The target, an RsbT co-antagonist protein RsbRD N-terminal domain-containing protein from Verrucomicrobiota (possibly a single domain of it): MNRKSLDQILGRMEHHLECWKQFNDYMSLARTKKYGPEDETQFLEIKCVLTQELELILAQLDNVPISREEVHTLIAAIPSIRYLSELNEGNLKTLENQWHKMFMNWQAVLGQLKVRREEQEGQNFLGRIFGTKAKPVDK

The starting binder, a nanobody (VHH): QVQLVESGGGLVQPGGSLRLSCAASRSLLGVLEVGWYRQAPGKERESVASHRKVGSPDYADSVKGRFTISRDNAKNTVYLQMNSLKPEDTAVYYCTTLSIYSYPPSWGQGTQVTVSS

Backbone model:
């Protein structure tokens, strides 16, 4: 994968992770019960974008440790914020743990892509010796 | 693509306050995250504050308790209230937005904040 393609998928992956963070933010509204129709609309939009981005990511990357089925199963298990707000604590915690595992798996994919970019910079041998690029902001 | 225009910068004495505004050319309802970054002369650009649509804002440790990010979706405007300003806050401040549909984030052209006697 050339540098331009690698930078493009890194940007897509950063966006994908941000969308997963916001998926969790809307899940957390279920516990506070402070949500309305606008929140439900935004939650649906995030789910749509996650589904579409997944296909774009899987088309660009090999050996992604996250299956299409895993993503679709988690998204389908959470049809709305209202649905989550009506679950018992055990079932809600199970879904929150599934999100956490999903998020950590995507973080690992991002980390591997960042390592690949640094290896590509190192294979352009002297470019790595002269400096370190600014690190992405940690979250 | 969202166009962003910052305003409200200027010269202020230490301990003073400023409110930065960031006008967006499109509705903020389709924006996942808004943020403020700053860049002092000779330094790298750093995150100051960010706010996802849901949840609590995040702040750099150096500005916690002094700065507050907010948004007004009806006016398509993001704000940064800066209180108890210090000379170390002197920088160009940039507004950012991350669209639900695309990466990278959009950036404004910046507004200068100068804190000095």
């Amino acid at each position: 994968m050339n540098r331009k393609s690698l930078d493009q998928i890194l940007g897509r992956m950063e966006h994908h992770l941000e969308c997963w963070k916001q998926f969790n933010d809307y899940m957390s509204l279920a516990r506070t019960k402070k949500y309305g129709p606008e929140d439900e609309t935004q939650f649906l939009e995030i789910k749509c974008v996650l589904t579409q981005e997944l296909e774009l990511i899987l088309a660009q990357l090999d050996n992604v440790p996250i299956s299409r089925e895993e993503v679709h199963t988690l998204i389908a298990a959470i049809p709305s914020i209202r649905y989550l707000s009506e679950l018992n604590e055990g079932n809600l915690k199970t879904l929150e743990n599934q999100w956490h595992k999903m998020f950590m798996n995507w973080q690992a994919v991002l980390g591997q892509l960042k390592v690949r970019r640094e290896e590509q910079e190192g294979q352009n041998f002297l470019g790595r010796i002269f400096g370190t690029k600014a690190k992405p902001v940690d979250k | 693509q969202v166009q962003l225009v910052e305003s409200g910068g200027g010269l202020v004495q230490p301990g003073g306050s400023l409110r930065l505004s960031c006008a967006a050319s499109r509705s903020l309802l389709g924006v996942l995250e808004v943020g403020w970054y700053r860049q002092a002369p000779g330094k790298e650009r750093e995150s100051v504050a960010s706010h996802r649509k849901v949840g609590s804002p995040d702040y750099a440790d150096s500005v916690k308790g002094r700065f507050t990010i907010s948004r007004d979706n009806a006016k398509n405007t993001v704000y940064l209230q800066m209180n108890s300003l210090k000379p170390e806050d002197t920088a160009v401040y940039y507004c950012t937005t991350l669209s639900i549909y695309s990466y990278p984030p959009s950036w404004g052209q910046g507004t200068q904040v100068t804190v000095s006697s």

The site is a helical surface of the target. From the binder's CDR3 loop, Ser99 and Ile100 make backbone hydrogen bonds to the target's His15. Leu32 in CDR1 lies against the target's His15, Gln22 and Ile46, and Val54 in CDR2 rests on the target's Asp25, Tyr26 and Leu29. Residues are numbered sequentially along each chain, not by an antibody scheme.

All structures and effects on binding described here are inferred by computation, not observed in experiments. Each round alters the parent sequence, the best binder so far, and is compared with it.

Round 1 puts aspartate in place of Ser102, a CDR3 residue that only grazes the target's His15. Predicted affinity decreases, and serine stays. The variant cannot be placed reliably on the target, so its contacts are unknown. A larger, negatively charged side chain may suit this part of the loop poorly.

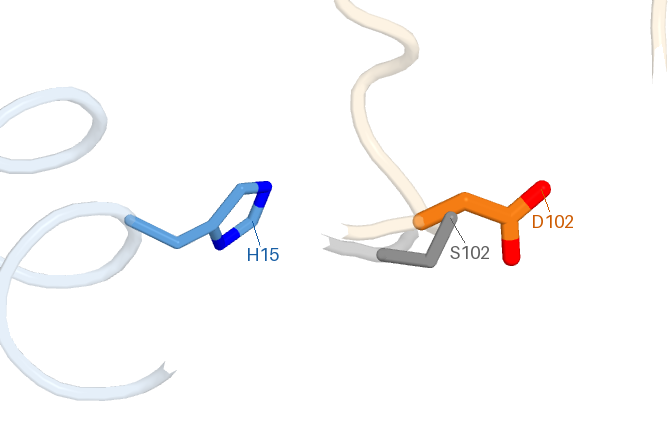
Aspartate in place of Ser102 near the target's His15, with the old side chain gray, the new one orange and target residues blue. Dashes in these pictures mark polar contacts in a single prediction; the text counts only contacts that most of the models share.

Round 2 combines asparagine in place of Arg52 with asparagine in place of Tyr103. Arg52, in CDR2, touches the target's Gln22 and forms a salt bridge with its Asp25. Tyr103, in CDR3, covers the target's Gly11, Glu14 and His15. The pair ranks worse and is dropped. No dependable binding geometry emerges. Losing the arginine's charge beside an acidic surface could matter, but the two effects cannot be separated.

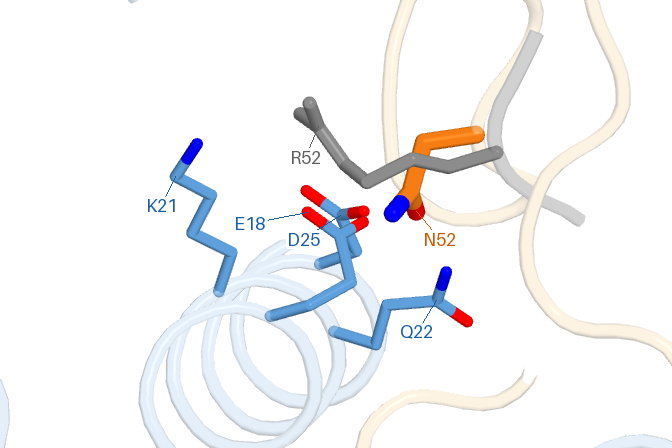
Asparagine in place of Arg52, laid onto the parent's pose, with the target's Glu18, Lys21, Gln22 and Asp25.

Round 3 has leucine in place of Ile100, whose side chain sits against the target's Glu45, Ile46 and Val49. Predicted affinity is essentially unchanged, and the parent sequence keeps isoleucine. Leucine meets the same residues and preserves the backbone hydrogen bond to the target's His15, which suggests that this patch accepts either branching pattern in a hydrophobic side chain of this size.

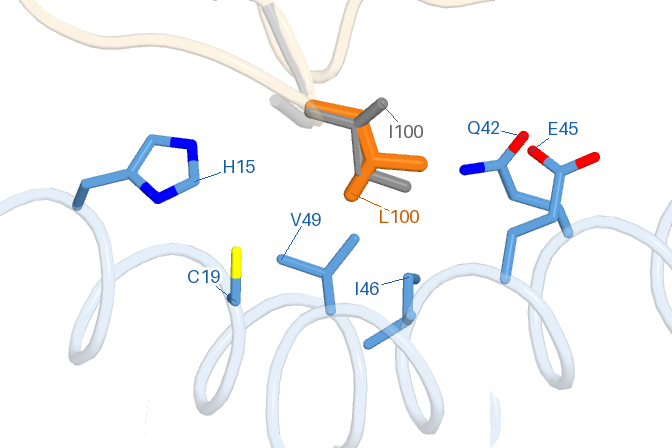
Leucine in place of Ile100, with the target's His15, Glu45, Ile46 and Val49 among the residues drawn.

Round 4 puts valine in place of Glu33, a CDR1 residue whose negative charge lies close to that of the target's Glu18. Predicted affinity increases, and Val33 enters the parent sequence. Valine packs against that same glutamate. The likely benefit is relief of charge repulsion, with a small nonpolar contact added.

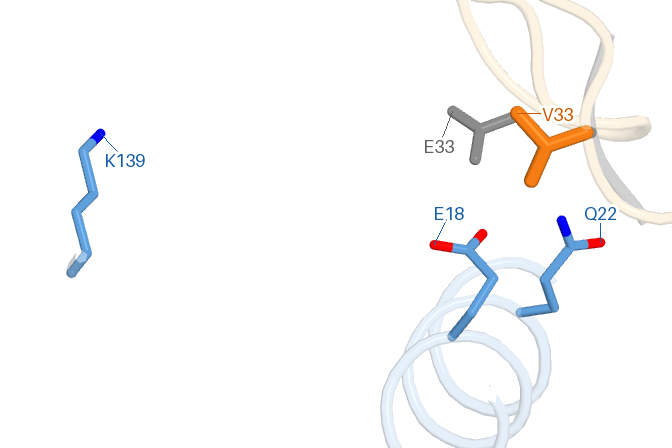
Valine in place of Glu33, shown with the target's Glu18 and Gln22.

Round 5 tests lysine in place of Tyr103, which in the current parent lies on the target's Gly11 and His15 and hydrogen-bonds to its Glu14. The variant ranks far worse and is set aside. Its modelled position is too uncertain to assign contacts. One possibility is that a positive charge is unfavorable so near the target's Arg12.

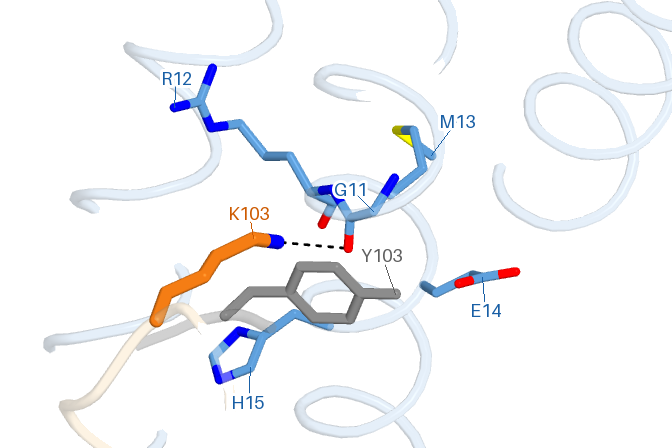
Lysine in place of Tyr103, beside the target's stretch from Gly11 to His15.

Round 6 puts valine in place of Tyr101, a CDR3 residue that hydrogen-bonds to the target's Glu45 and leans on its Val49. The ranking stays about level, so tyrosine is retained. Valine touches the target's Glu45, and the binder shifts. Leu32 gains contact with the target's Asp25 and Tyr26 but loses its backbone hydrogen bond to the target's Gln22. Val33 moves from the target's Glu18 to its Gln22, which the binder's Arg52 no longer touches. These gains and losses may roughly cancel.

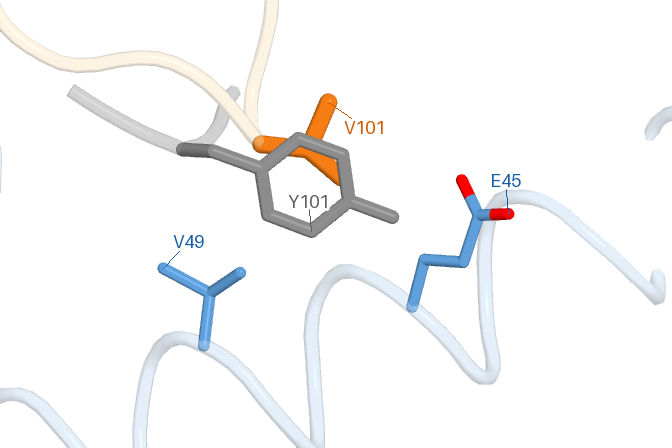
Valine in place of Tyr101, with the target's Glu45 and Val49.

Round 7 pairs glutamine in place of Leu32 with tyrosine in place of Lys53. In the parent, Leu32 contacts the target's Glu18 and Gln22, with a backbone hydrogen bond to the latter. Lys53, in CDR2, lies along the target's Gln42 and hydrogen-bonds to it. Predicted affinity decreases sharply, and neither substitution is kept. There is no trustworthy complex to inspect. A polar amide may replace leucine's packing poorly, or a rigid ring may fail to reproduce lysine's hydrogen bond, but the round isolates neither.

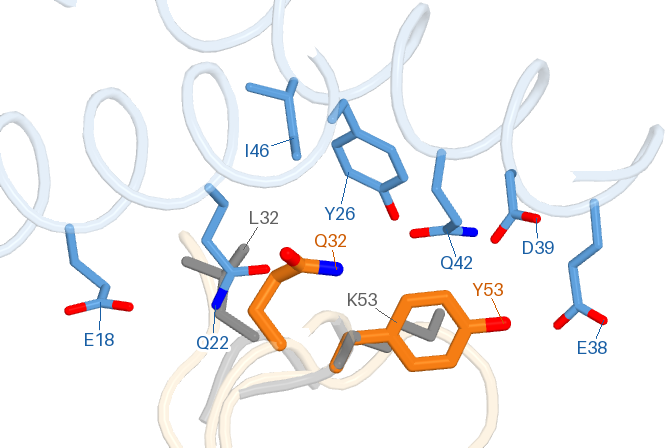
Glutamine in place of Leu32 and tyrosine in place of Lys53, laid onto the parent's pose, with target residues including Glu18, Gln22, Tyr26 and Gln42.

Round 8 brings alanine in place of Leu29 and isoleucine in place of Tyr103. The binder's Leu29, in CDR1, just brushes the target's Glu38 and Gln42, while Tyr103 meets the target's Gly11, Glu14 and His15. This variant ranks worse, leaving the parent sequence as it is. Its placement is uncertain, so contacts cannot show which substitution is responsible.

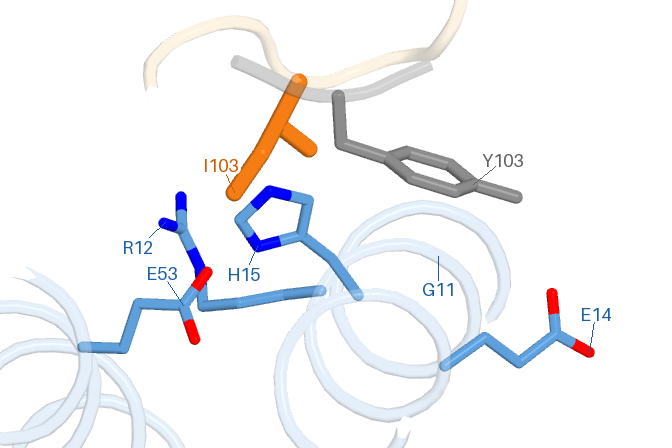
Isoleucine in place of Tyr103, near the target's Gly11, Arg12, Glu14 and His15.

Round 9 puts phenylalanine in place of Tyr101, keeping the ring that rests on the target's Val49 and removing the hydroxyl available to its Glu45. The result is a large decrease in predicted affinity, and tyrosine stays. No reliable pose is obtained. Loss of the hydrogen bond is a plausible contributor, yet valine also lacks the hydroxyl and ranks about level with tyrosine. Perhaps the smaller valine permits a compensating shift that the ring does not.

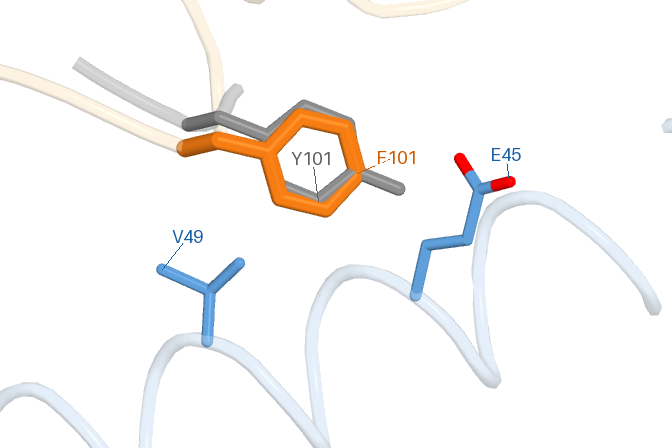
Phenylalanine in place of Tyr101, with the target's Glu45 and Val49.

Round 10 has serine in place of Leu98, a CDR3 residue seated against the target's His15 and Glu18. It ranks far worse and is not carried forward. Although the new contacts cannot be determined, a short polar side chain probably leaves bare the surface that leucine covers.

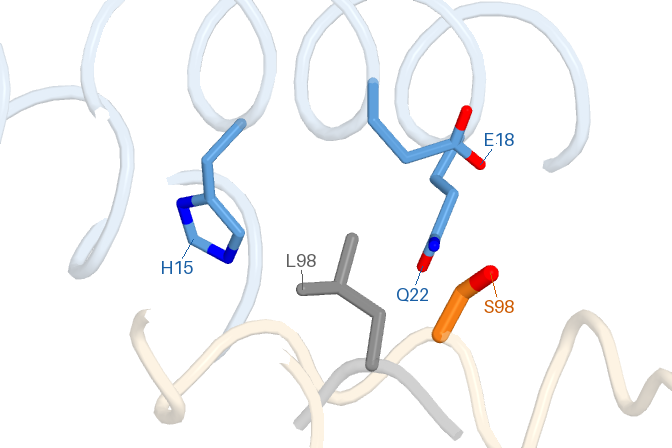
Serine in place of Leu98, with the target's His15, Glu18 and Gln22.

Round 11 tests glutamine in place of Leu98, at the same contact with the target's His15 and Glu18. Predicted affinity decreases, and leucine remains. The binding geometry is again unresolved. Glutamine is closer to leucine in size than serine is, so the two results together suggest that nonpolar character matters here as well as bulk.

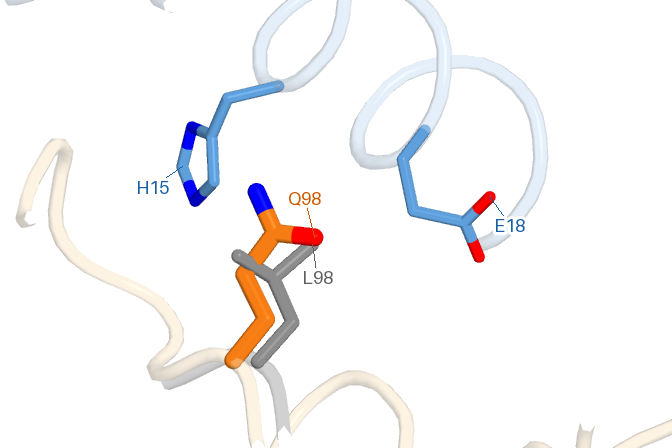
Glutamine in place of Leu98, with the target's His15 and Glu18.

Round 12 puts alanine in place of Gly55, a CDR2 residue with no consistent target contact. Predicted affinity increases greatly, and Ala55 joins Val33 in the parent sequence. Alanine itself only skims the target's Asp25. Nearby, the binder's Arg52 switches its salt bridge from the target's Asp25 to its Glu18, while also coming near the like charge of the target's Lys21. The methyl group's own contact seems too slight to explain the gain. It may instead act by restricting a flexible loop and repositioning the arginine.

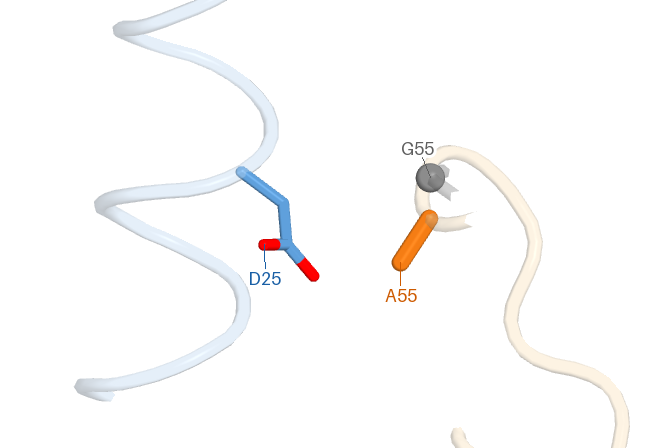
Alanine in place of Gly55, beside the target's Asp25.

Round 13 introduces phenylalanine in place of Ala55, at that light contact with the target's Asp25. The variant ranks far worse, so alanine is kept. The ring presses against the aspartate, the binder shifts, and Arg52 regains its salt bridge to the target's Asp25. Added contact need not help: a bulky group here probably displaces the arrangement that alanine supports.

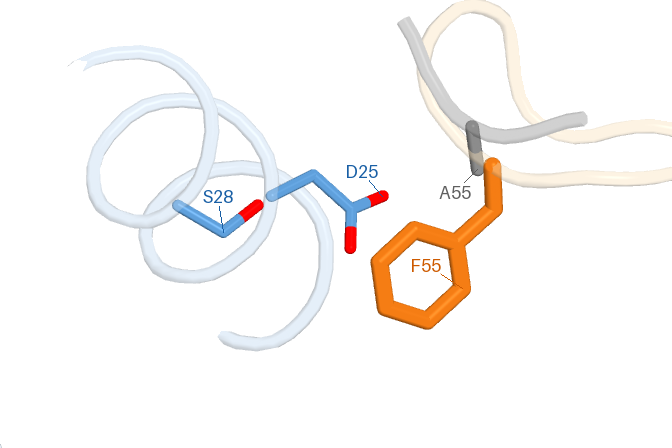
Phenylalanine in place of Ala55, with the target's Asp25 and Ser28.

Round 14 puts leucine in place of Ser102, still in marginal contact with the target's His15. Predicted affinity decreases steeply, and the substitution is discarded. Leucine finds no lasting partner on the target, so the contacts do little to explain so large a loss. Since aspartate also ranks worse here, the loop's shape may depend on a small residue.

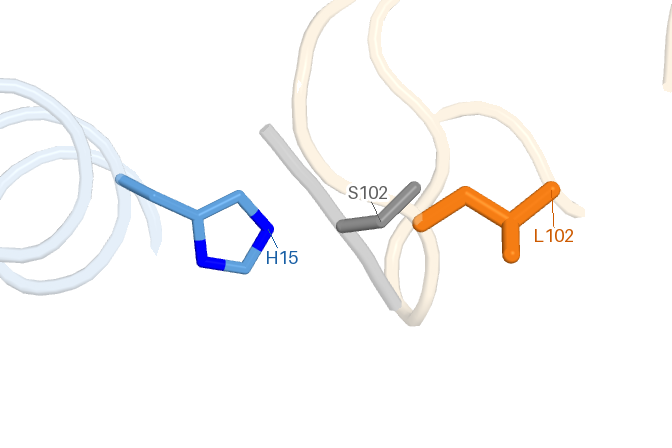
Leucine in place of Ser102, near the target's His15.

Round 15 tests serine in place of Tyr103, whose ring now lies over the target's Gly11 and His15. Predicted affinity holds about steady, and the parent sequence is unchanged. Serine keeps the contact with the histidine and gives up the one with the glycine. In this parent, at least, the aromatic ring appears dispensable.

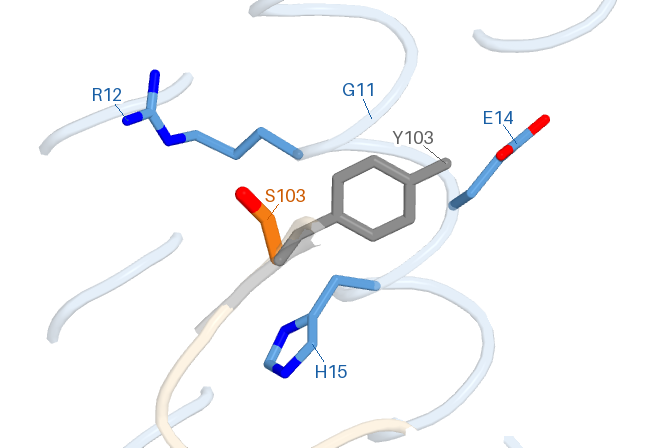
Serine in place of Tyr103, with the target's Gly11, Arg12, Glu14 and His15.

Round 16 combines alanine in place of Thr97 with proline in place of Tyr103, both in CDR3. Thr97 has no persistent target contact, and Tyr103 rests on the target's Gly11 and His15. The pair ranks better, and both substitutions are kept. Ala97 likewise makes no stable contact, while Pro103 sits against the target's Arg12 and His15. Elsewhere, Arg52 gains packing against the target's Glu18, Lys53 against its Tyr26, and Tyr101 against its Glu45. Proline may stiffen the loop and alanine may adjust its base, but neither can be credited alone.

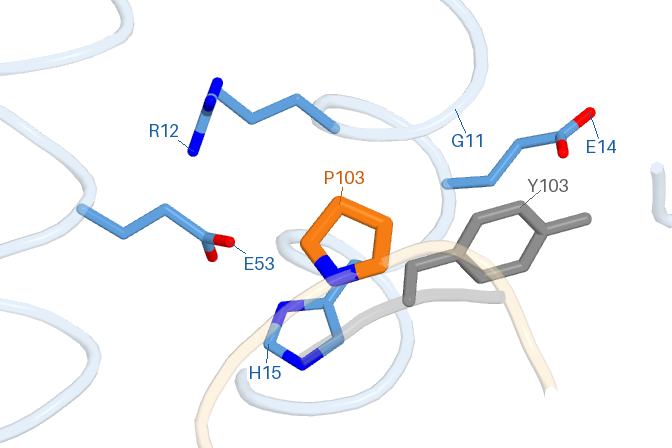
Proline in place of Tyr103, near the target's Gly11, Arg12, Glu14 and His15.

The best design overall carries Val33, Ala55, Ala97 and Pro103. It ranks far better than the starting nanobody, and its interface is predicted with confidence.

Its sequence: QVQLVESGGGLVQPGGSLRLSCAASRSLLGVLVVGWYRQAPGKERESVASHRKVASPDYADSVKGRFTISRDNAKNTVYLQMNSLKPEDTAVYYCTALSIYSPPPSWGQGTQVTVSS

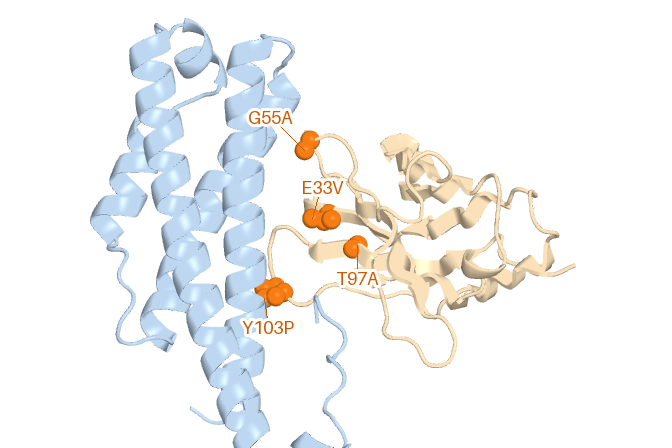
The whole final complex, with the target pale blue, the binder pale orange and the side chains that differ from the start as orange spheres.

Against this target, the predictions favor a binder whose CDR3 is built around the target's His15, with backbone hydrogen bonds from Ser99 and Ile100 and a nonpolar Leu98 alongside. Binder position 100 takes isoleucine or leucine against the target's Glu45, Ile46 and Val49. Tyrosine at 101 supplies both packing and a hydrogen bond, although valine ranks similarly in a shifted pose. Position 102 does best as serine among the residues tried. Position 103 need not be aromatic, and proline there is favored together with alanine at 97.

In the other loops, the favored design keeps Leu32 against the target's Gln22, Lys53 hydrogen-bonded to its Gln42, and Val54 on its Asp25, Tyr26 and Leu29. It meets the target's Glu18 with an uncharged Val33 and a positive Arg52, and it has alanine at 55, which outranks both glycine and phenylalanine. The predictions argue against an acidic side chain at binder position 33, polar replacements at 98, phenylalanine at 101, aspartate or leucine at 102, and lysine at 103.